# Reading a nanobody interface on ribosomal RNA small subunit methyltransferase G

The starting design is a 117-residue nanobody modelled against ribosomal RNA small subunit methyltransferase G from Sphingomonadales.

Target: MTEAEARAWIAERYGDDKIAALERYVALLLAANAEQNLISKATEPTIWTRHILDSAQLVRFAPDAEQWLDVGSGPGLPGIVIAILTGRPMLLVEPRRRRAEFLSEIAGQLALSDVRVKQAMIERVRGESFDVVTARAYAPLPEIFSSTIPLTHPSTIWILPKGRSAARELDDARQAWQGVFHVEQSLTDDEAKIIVATGVRPR

Starting nanobody: DVQLVESGGGVVQPGGSLRLSCVASGYTVSSYDSGWYRQAPGKEREKVAHILYIGRIKYADSAKGRFTISRDESKNTVYLQMNSLRPEDTAAYYCRAYDPRNALYYWGQGTLVTVSS

Predicted complex (target, then binder):
Amino acid sequence: MTEAEARAWIAERYGDDKIAALERYVALLLAANAEQNLISKATEPTIWTRHILDSAQLVRFAPDAEQWLDVGSGPGLPGIVIAILTGRPMLLVEPRRRRAEFLSEIAGQLALSDVRVKQAMIERVRGESFDVVTARAYAPLPEIFSSTIPLTHPSTIWILPKGRSAARELDDARQAWQGVFHVEQSLTDDEAKIIVATGVRPR
Amino acid sequence: DVQLVESGGGVVQPGGSLRLSCVASGYTVSSYDSGWYRQAPGKEREKVAHILYIGRIKYADSAKGRFTISRDESKNTVYLQMNSLRPEDTAAYYCRAYDPRNALYYWGQGTLVTVSS
């Protein structure tokens, strides 16, 4: 998939105003990446496939969801992209101070009034319930489930991008966790998988 | 070739029941999200009920407690059981399928429901 094809895929489904908003996010991300190493320099020329569409594609699995949680948001991938595309409430949880400050600045500059940023370890977040949980961080599935379950309800959907290790991670997670699990293909990488889960609870 | 054919509409008295059917072809009903929408004359089309491919069900507030969405894989069909019907439920009812892998929507032609005394 080319950069132009990735942009077209998003434009066809979300419209040109969303592309314009994503272009502003890309510009801010690239400017900050010169100083902070927010994404790999090697992926800057392919940012629309490797980061933007890689994030945007997750909306496919919960297109009508209201409340979103993004764990370990880093530079805002996937959380900022999802918030731009859906316009829905989004909580970004990021423990690192500089990253949380970047996320708050980006949300402000992009006028994302329904985006909240919480500088915290996910285990310390309390008192809220979300319809969808995303995490692009490298935490293993059992840790993602254990840390996020208190922030969910029975109908919550997890949408978790994983690399080629997805099947092994899922086998490991099933030892302690039950639920409905689907392994979906990524649009951006033939070897990447996306785990879509619901009804997740302790065995 | 994805196709959706609705049936089961008709005229019914207030308090009555109807069961709408949406027969799907070109895909397996459990692989897509399924939903029912309705459009009354002069109004915007509105969501009534959804069942996601992973099994999650959601209802509009106006449908909760009265309507039930379900699917039958053996008949490749999505149902809407409508109980305790009211005159304000009068509308054309449309089945929608959504392919989550390609993010594509498909619509049926609709079936008419009239609730009148």

Every structure and binding outcome here is inferred by computation, and none is measured. Residues are numbered sequentially along each chain, without an antibody numbering scheme.

The nanobody's CDR2 loop lies across target strands bearing Ile157, His182, Glu184, Val196 and Thr198. CDR3 reaches the target's helical residues Arg13, Arg60 and Phe61, while the binder's Lys47, His50 and Arg96 meet Asp64 in a target loop. Each round makes an edit to the parent, the best design so far.

## CDR2 on the target's strands

Problem: Is the I54A variant predicted to out-bind the parent?

Solution: No, it falls far short. The binder's Ile54 packs against target His182, Val196 and Thr198, but with alanine no reliable pose emerges. A lone methyl group probably leaves this largely nonpolar patch uncovered.

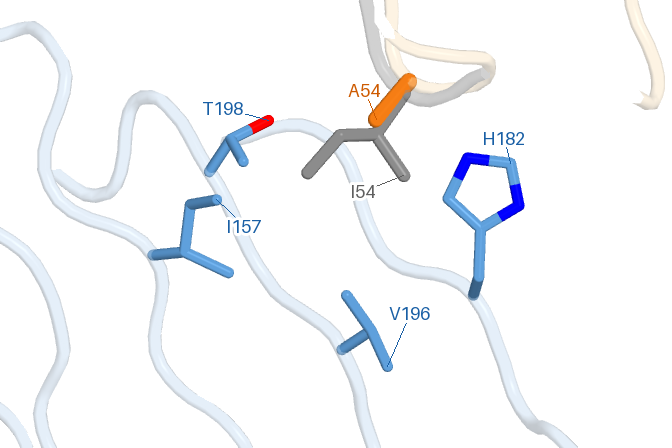
I54A beside target Ile157, His182, Val196 and Thr198, with the old side chain gray, the new one orange and target residues blue. Throughout, dashed lines are the polar contacts of just the one model drawn; the text follows the consensus of the predictions, so the two can differ.

Problem: With I54S, would the modelled binder hold the target more firmly?

Solution: No, far less firmly, and its placement becomes uncertain. Serine is small and polar, so it probably cannot replace isoleucine's hydrocarbon against the same strands.

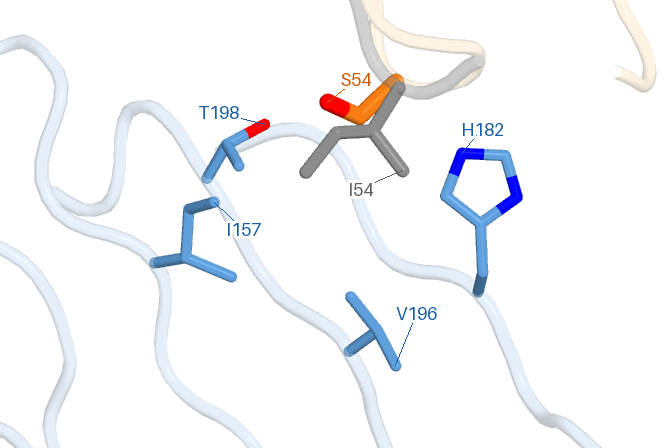
I54S near target His182, Val196 and Thr198.

## CDR3 and the charged contacts

Problem: What is the predicted impact of R101E on binding strength?

Solution: Predicted strength drops sharply. The binder's Arg101 forms a salt bridge with target Glu184, and its backbone hydrogen-bonds to target Arg60. The variant has no dependable pose, plausibly because glutamate turns attraction to Glu184 into repulsion.

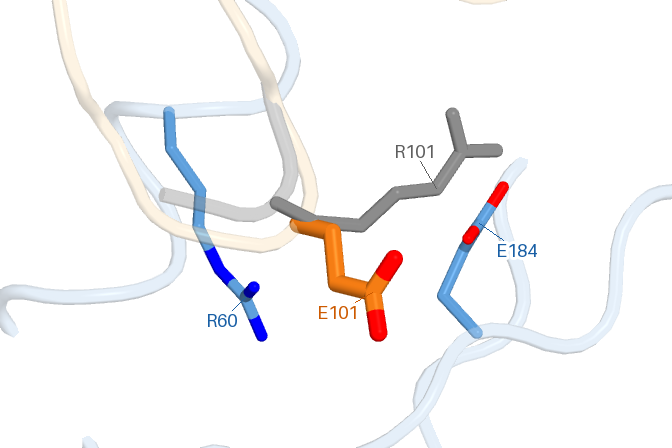
R101E with target Arg60 and Glu184.

Problem: Going by the predictions, would I regret ordering R96D?

Solution: Probably; computed binding gets much worse. The binder's Arg96 pairs with target Asp64, whereas the aspartate variant finds no convincing fit. Facing one carboxylate with another is the likely cost.

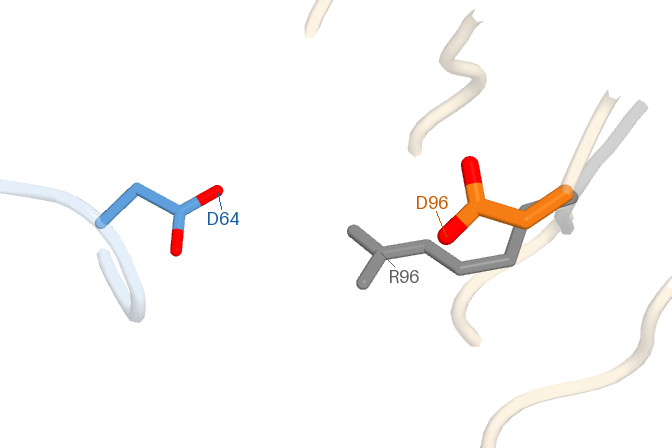
R96D with target Asp64.

Problem: Should I prioritize A103G when choosing binders to make?

Solution: No, deprioritize it; predicted binding falls steeply. The binder's Ala103 rests against target Trp9 and Arg13. Glycine removes the methyl group and frees the backbone, either of which could explain why the complex no longer settles.

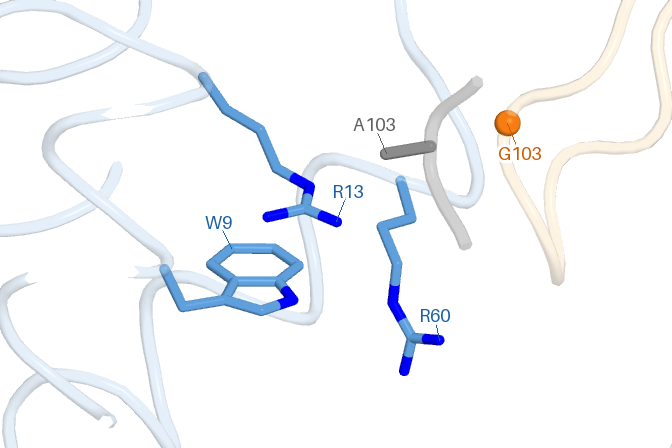
A103G near target Trp9, Arg13 and Arg60.

## CDR1 and CDR2

Problem: Can D33I beat the parent in computed binding?

Solution: No, it falls far short, with no trustworthy pose. The binder's Asp33, in CDR1, only grazes target Pro63, so its contacts do not explain the loss.

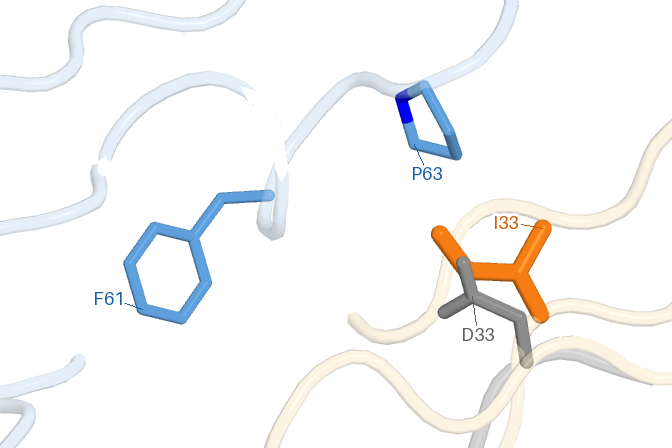
D33I near target Phe61 and Pro63.

Problem: Would Y53K give the modelled binder a firmer hold?

Solution: No, a far weaker one. The binder's Tyr53 packs against target Phe61, His182 and Glu184 and hydrogen-bonds to Glu184. Lysine could in principle pair with that acid, yet no clear pose forms, suggesting that charge cannot replace the ring and its hydroxyl.

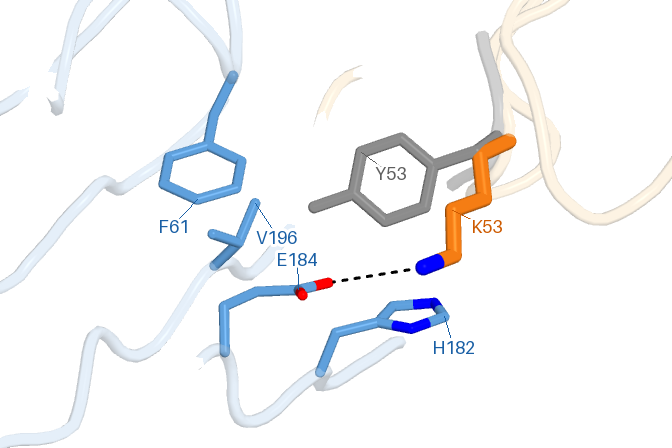
Y53K among target Phe61, His182, Glu184 and Val196.

Problem: How does K58T affect predicted binding strength?

Solution: Predicted strength increases, and K58T is carried into the new parent. The binder's Lys58, in CDR2, just brushes target Glu66, and threonine makes no lasting contact. Elsewhere, binder His50 now packs against target Asp64. The benefit may be indirect, with a shorter side chain letting its neighbours sit better.

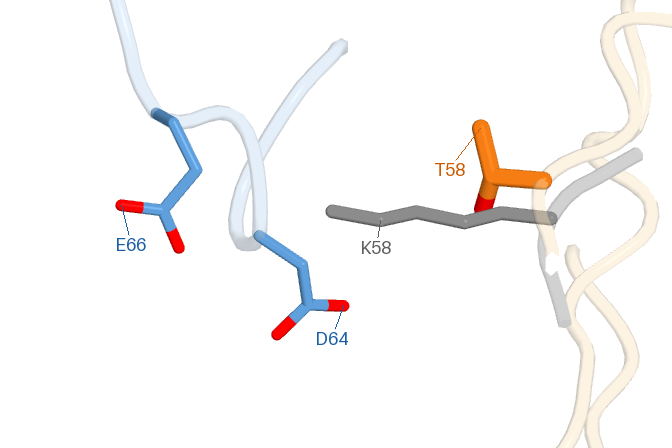
K58T near target Asp64 and Glu66.

Problem: On the computed evidence, is I54L an order I would regret?

Solution: Probably; predicted binding gets worse. In this parent, Ile54 touches target His182, Val196, Ala197 and Thr198. Leucine keeps the first two but trades the others for target Ile157. The binder also loses His50's packing on Asp64 and Arg56's salt bridge to target Asp131, while Arg56's hydrogen bond to target Ser155 leaves that residue's backbone.

Leucine does retain a pose, unlike alanine and serine. Nonpolar bulk therefore seems necessary here, with isoleucine's branching giving the better fit.

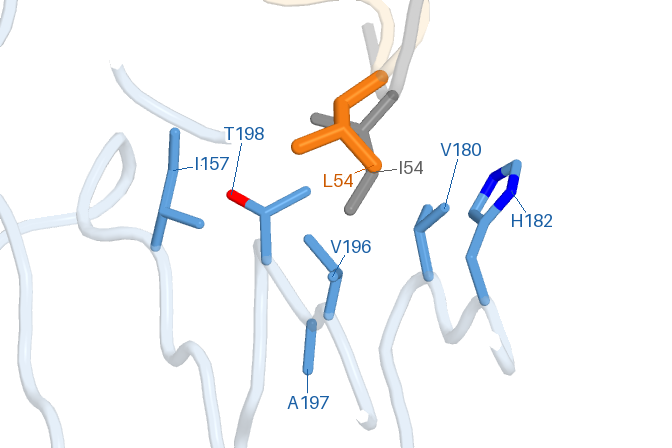
I54L among target Ile157, Val180, His182, Val196, Ala197 and Thr198.

## CDR3 along the helices and Pro63

Problem: Does Y98H deserve priority among binders to make?

Solution: No; predicted binding falls a long way. The binder's Tyr98 packs against target Arg60 and Pro63 and hydrogen-bonds to the Arg60 backbone. Histidine yields no reliable placement, perhaps because its smaller ring cannot reproduce both the packing and the bond.

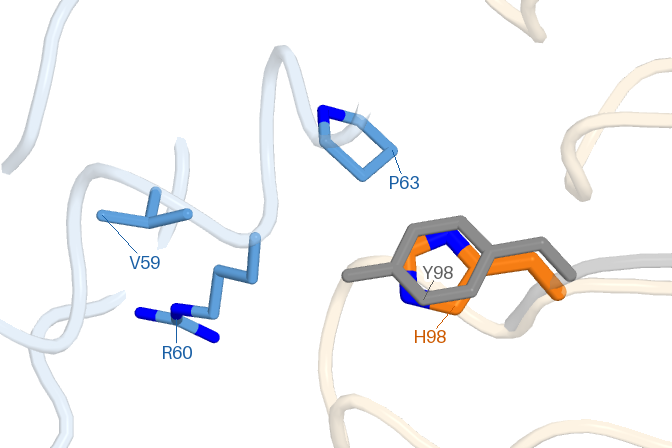
Y98H beside target Val59, Arg60 and Pro63.

Problem: Is N102L expected to out-bind the parent?

Solution: No, it roughly ties, and the parent stays. The binder's residue 102 hydrogen-bonds to target Arg13 through its own backbone, whether it is asparagine or leucine. That probably explains why the side chain matters so little.

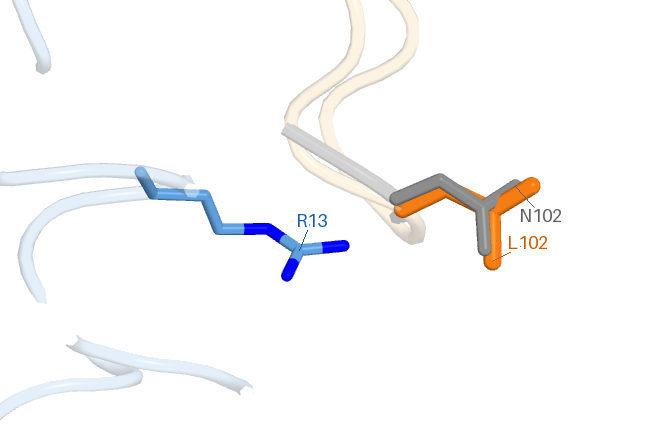
N102L with target Arg13.

Problem: With Y98W, would the modelled grip be firmer?

Solution: No, it is far weaker, and the pose is unresolved. Tryptophan offers a larger ring to target Arg60 and Pro63 but lacks tyrosine's hydroxyl. With histidine also failing, the site appears to need tyrosine's particular shape and hydrogen-bonding reach.

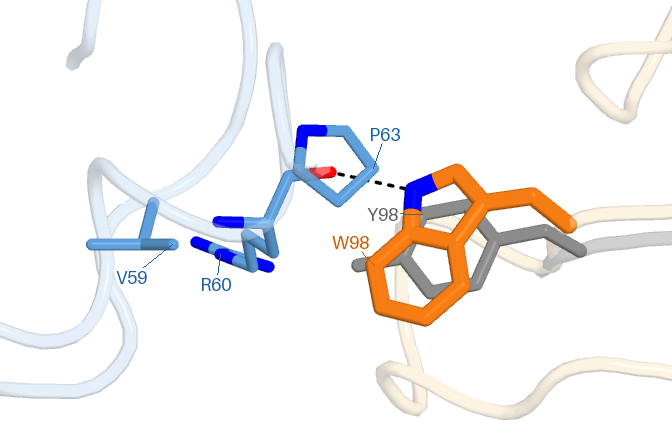
Y98W beside target Val59, Arg60 and Pro63.

Problem: What does Y105S do to computed binding strength?

Solution: Computed strength decreases greatly. The binder's Tyr105 makes only glancing contact with target Pro63, yet serine leaves no credible pose. So light a contact does not account for the result.

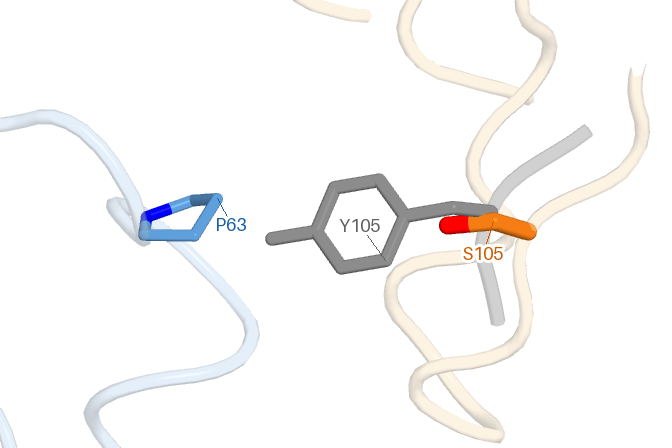
Y105S near target Pro63.

## CDR2 and CDR3 around Phe61 and Pro63

Problem: Would the predictions make me regret ordering Y53R?

Solution: Probably; modelled binding is much worse, with no settled pose. Arginine has a flat, charged tip that might suit target Glu184. Like lysine, though, it seems unable to reproduce Tyr53's packing against target Phe61 and His182.

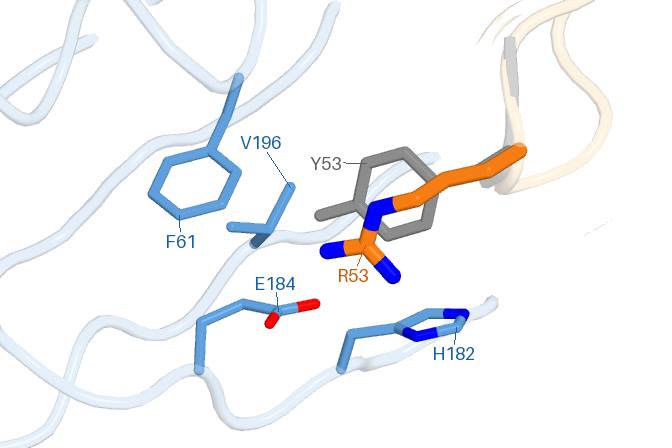
Y53R laid onto the earlier design's pose, with target Phe61, His182, Glu184 and Val196.

Problem: Should Y53H go near the top of my order?

Solution: No, deprioritize it; expected binding falls sharply and the placement is again uncertain. Histidine keeps an aromatic ring, but a shorter, more polar one. Together, the substitutions at binder position 53 suggest that tyrosine suits it by covering target Phe61 and His182 while also reaching Glu184.

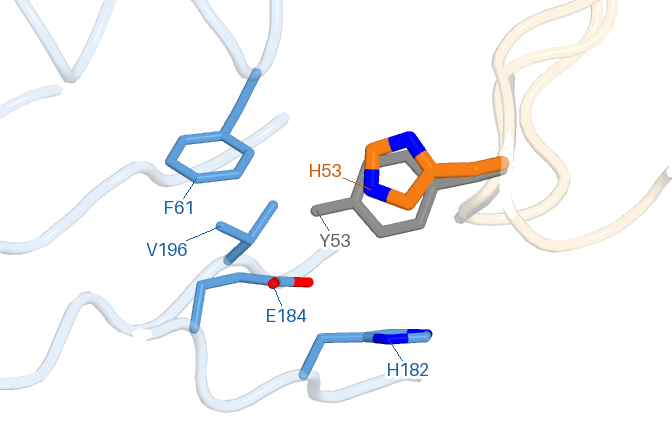
Y53H laid onto the earlier design's pose, with target Phe61, His182, Glu184 and Val196.

Problem: Can the P100I variant out-bind the parent in the model?

Solution: No, it falls short. In this parent, binder Pro100 lightly touches target Arg60 and Phe61. Isoleucine packs against Phe61, but binder Tyr53 loses its own contact there, and the salt bridge from binder Arg56 to target Asp131 disappears. The new side chain may displace a more useful neighbour, or the loop may miss proline's rigidity.

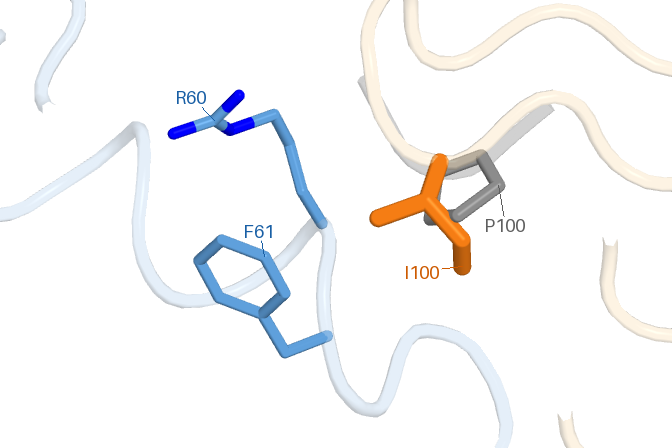
P100I beside target Arg60 and Phe61.

Problem: Would the binder be expected to hold on more firmly with Y105E?

Solution: No, far less firmly. Like serine, glutamate in place of Tyr105 gives no dependable pose. The faint contact with target Pro63 explains neither loss, though the ring might support CDR3's own shape.

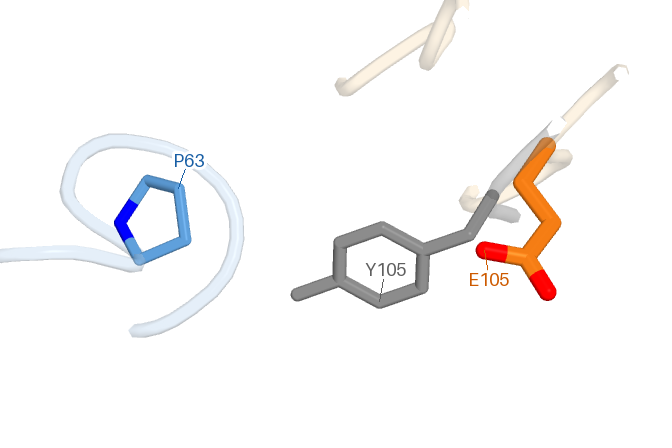
Y105E near target Pro63.

## CDR2 beside Ser155

Problem: What impact does R56A have on predicted binding strength?

Solution: Predicted strength increases greatly, and R56A is carried forward. The binder's Arg56 forms a salt bridge with target Asp131, hydrogen-bonds to the backbone of target Ser155, and packs against Ser155 and Ile157. Alanine gives up both polar bonds but keeps the packing and adds target Thr198.

Binder Leu52 now packs against Ile157, and the backbone of binder Ile57 hydrogen-bonds to Ser155, although Asn102 loses its bond to target Arg13. Removing the long side chain apparently lets CDR2 nestle closer, which can be worth more than a salt bridge.

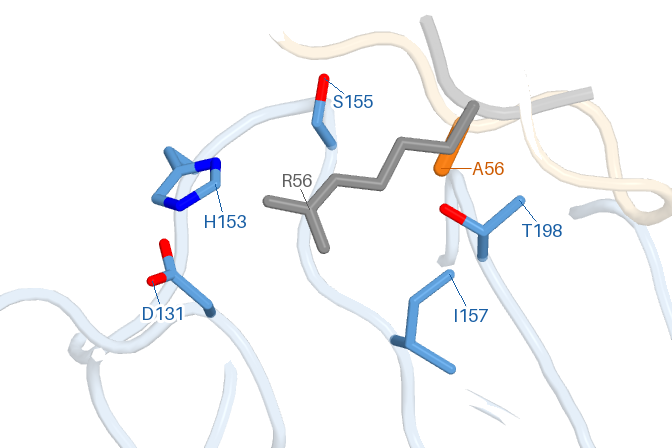
R56A among target Asp131, His153, Ser155, Ile157 and Thr198.

## What this target wants from a binder

The best design is R56A+K58T, with a confidently modelled interface and far better predicted binding than the start.

Final nanobody: DVQLVESGGGVVQPGGSLRLSCVASGYTVSSYDSGWYRQAPGKEREKVAHILYIGAITYADSAKGRFTISRDESKNTVYLQMNSLRPEDTAAYYCRAYDPRNALYYWGQGTLVTVSS

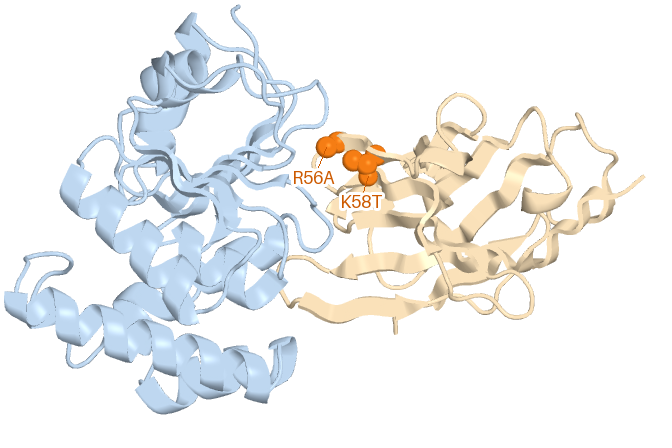
The final complex, with the target pale blue, the binder pale orange and the side chains that differ from the start as orange spheres.

The predictions favor close CDR2 packing on the target's strands. Binder position 54 does best with isoleucine, which ends up against target Val180, His182, Val196, Ala197 and Thr198. Alanine at 56 appears to make room for Leu52 and Ile57 to engage, and threonine is preferred to lysine at 58.

They also favor tyrosine at binder position 53, against target Phe61, His182 and Glu184, and at 98, against target Arg60 and Pro63. Binder Arg96 and Arg101 supply positive partners for target Asp64 and Glu184, and proline beats isoleucine at 100. Position 102 accepts either asparagine or leucine.

The predictions argue against putting acids opposite those target acids, shrinking or reshaping Ile54, and swapping either of those tyrosines, even for another aromatic residue. They also favor leaving binder Asp33, Ala103 and Tyr105 alone, since a residue with little visible contact can still be costly to replace.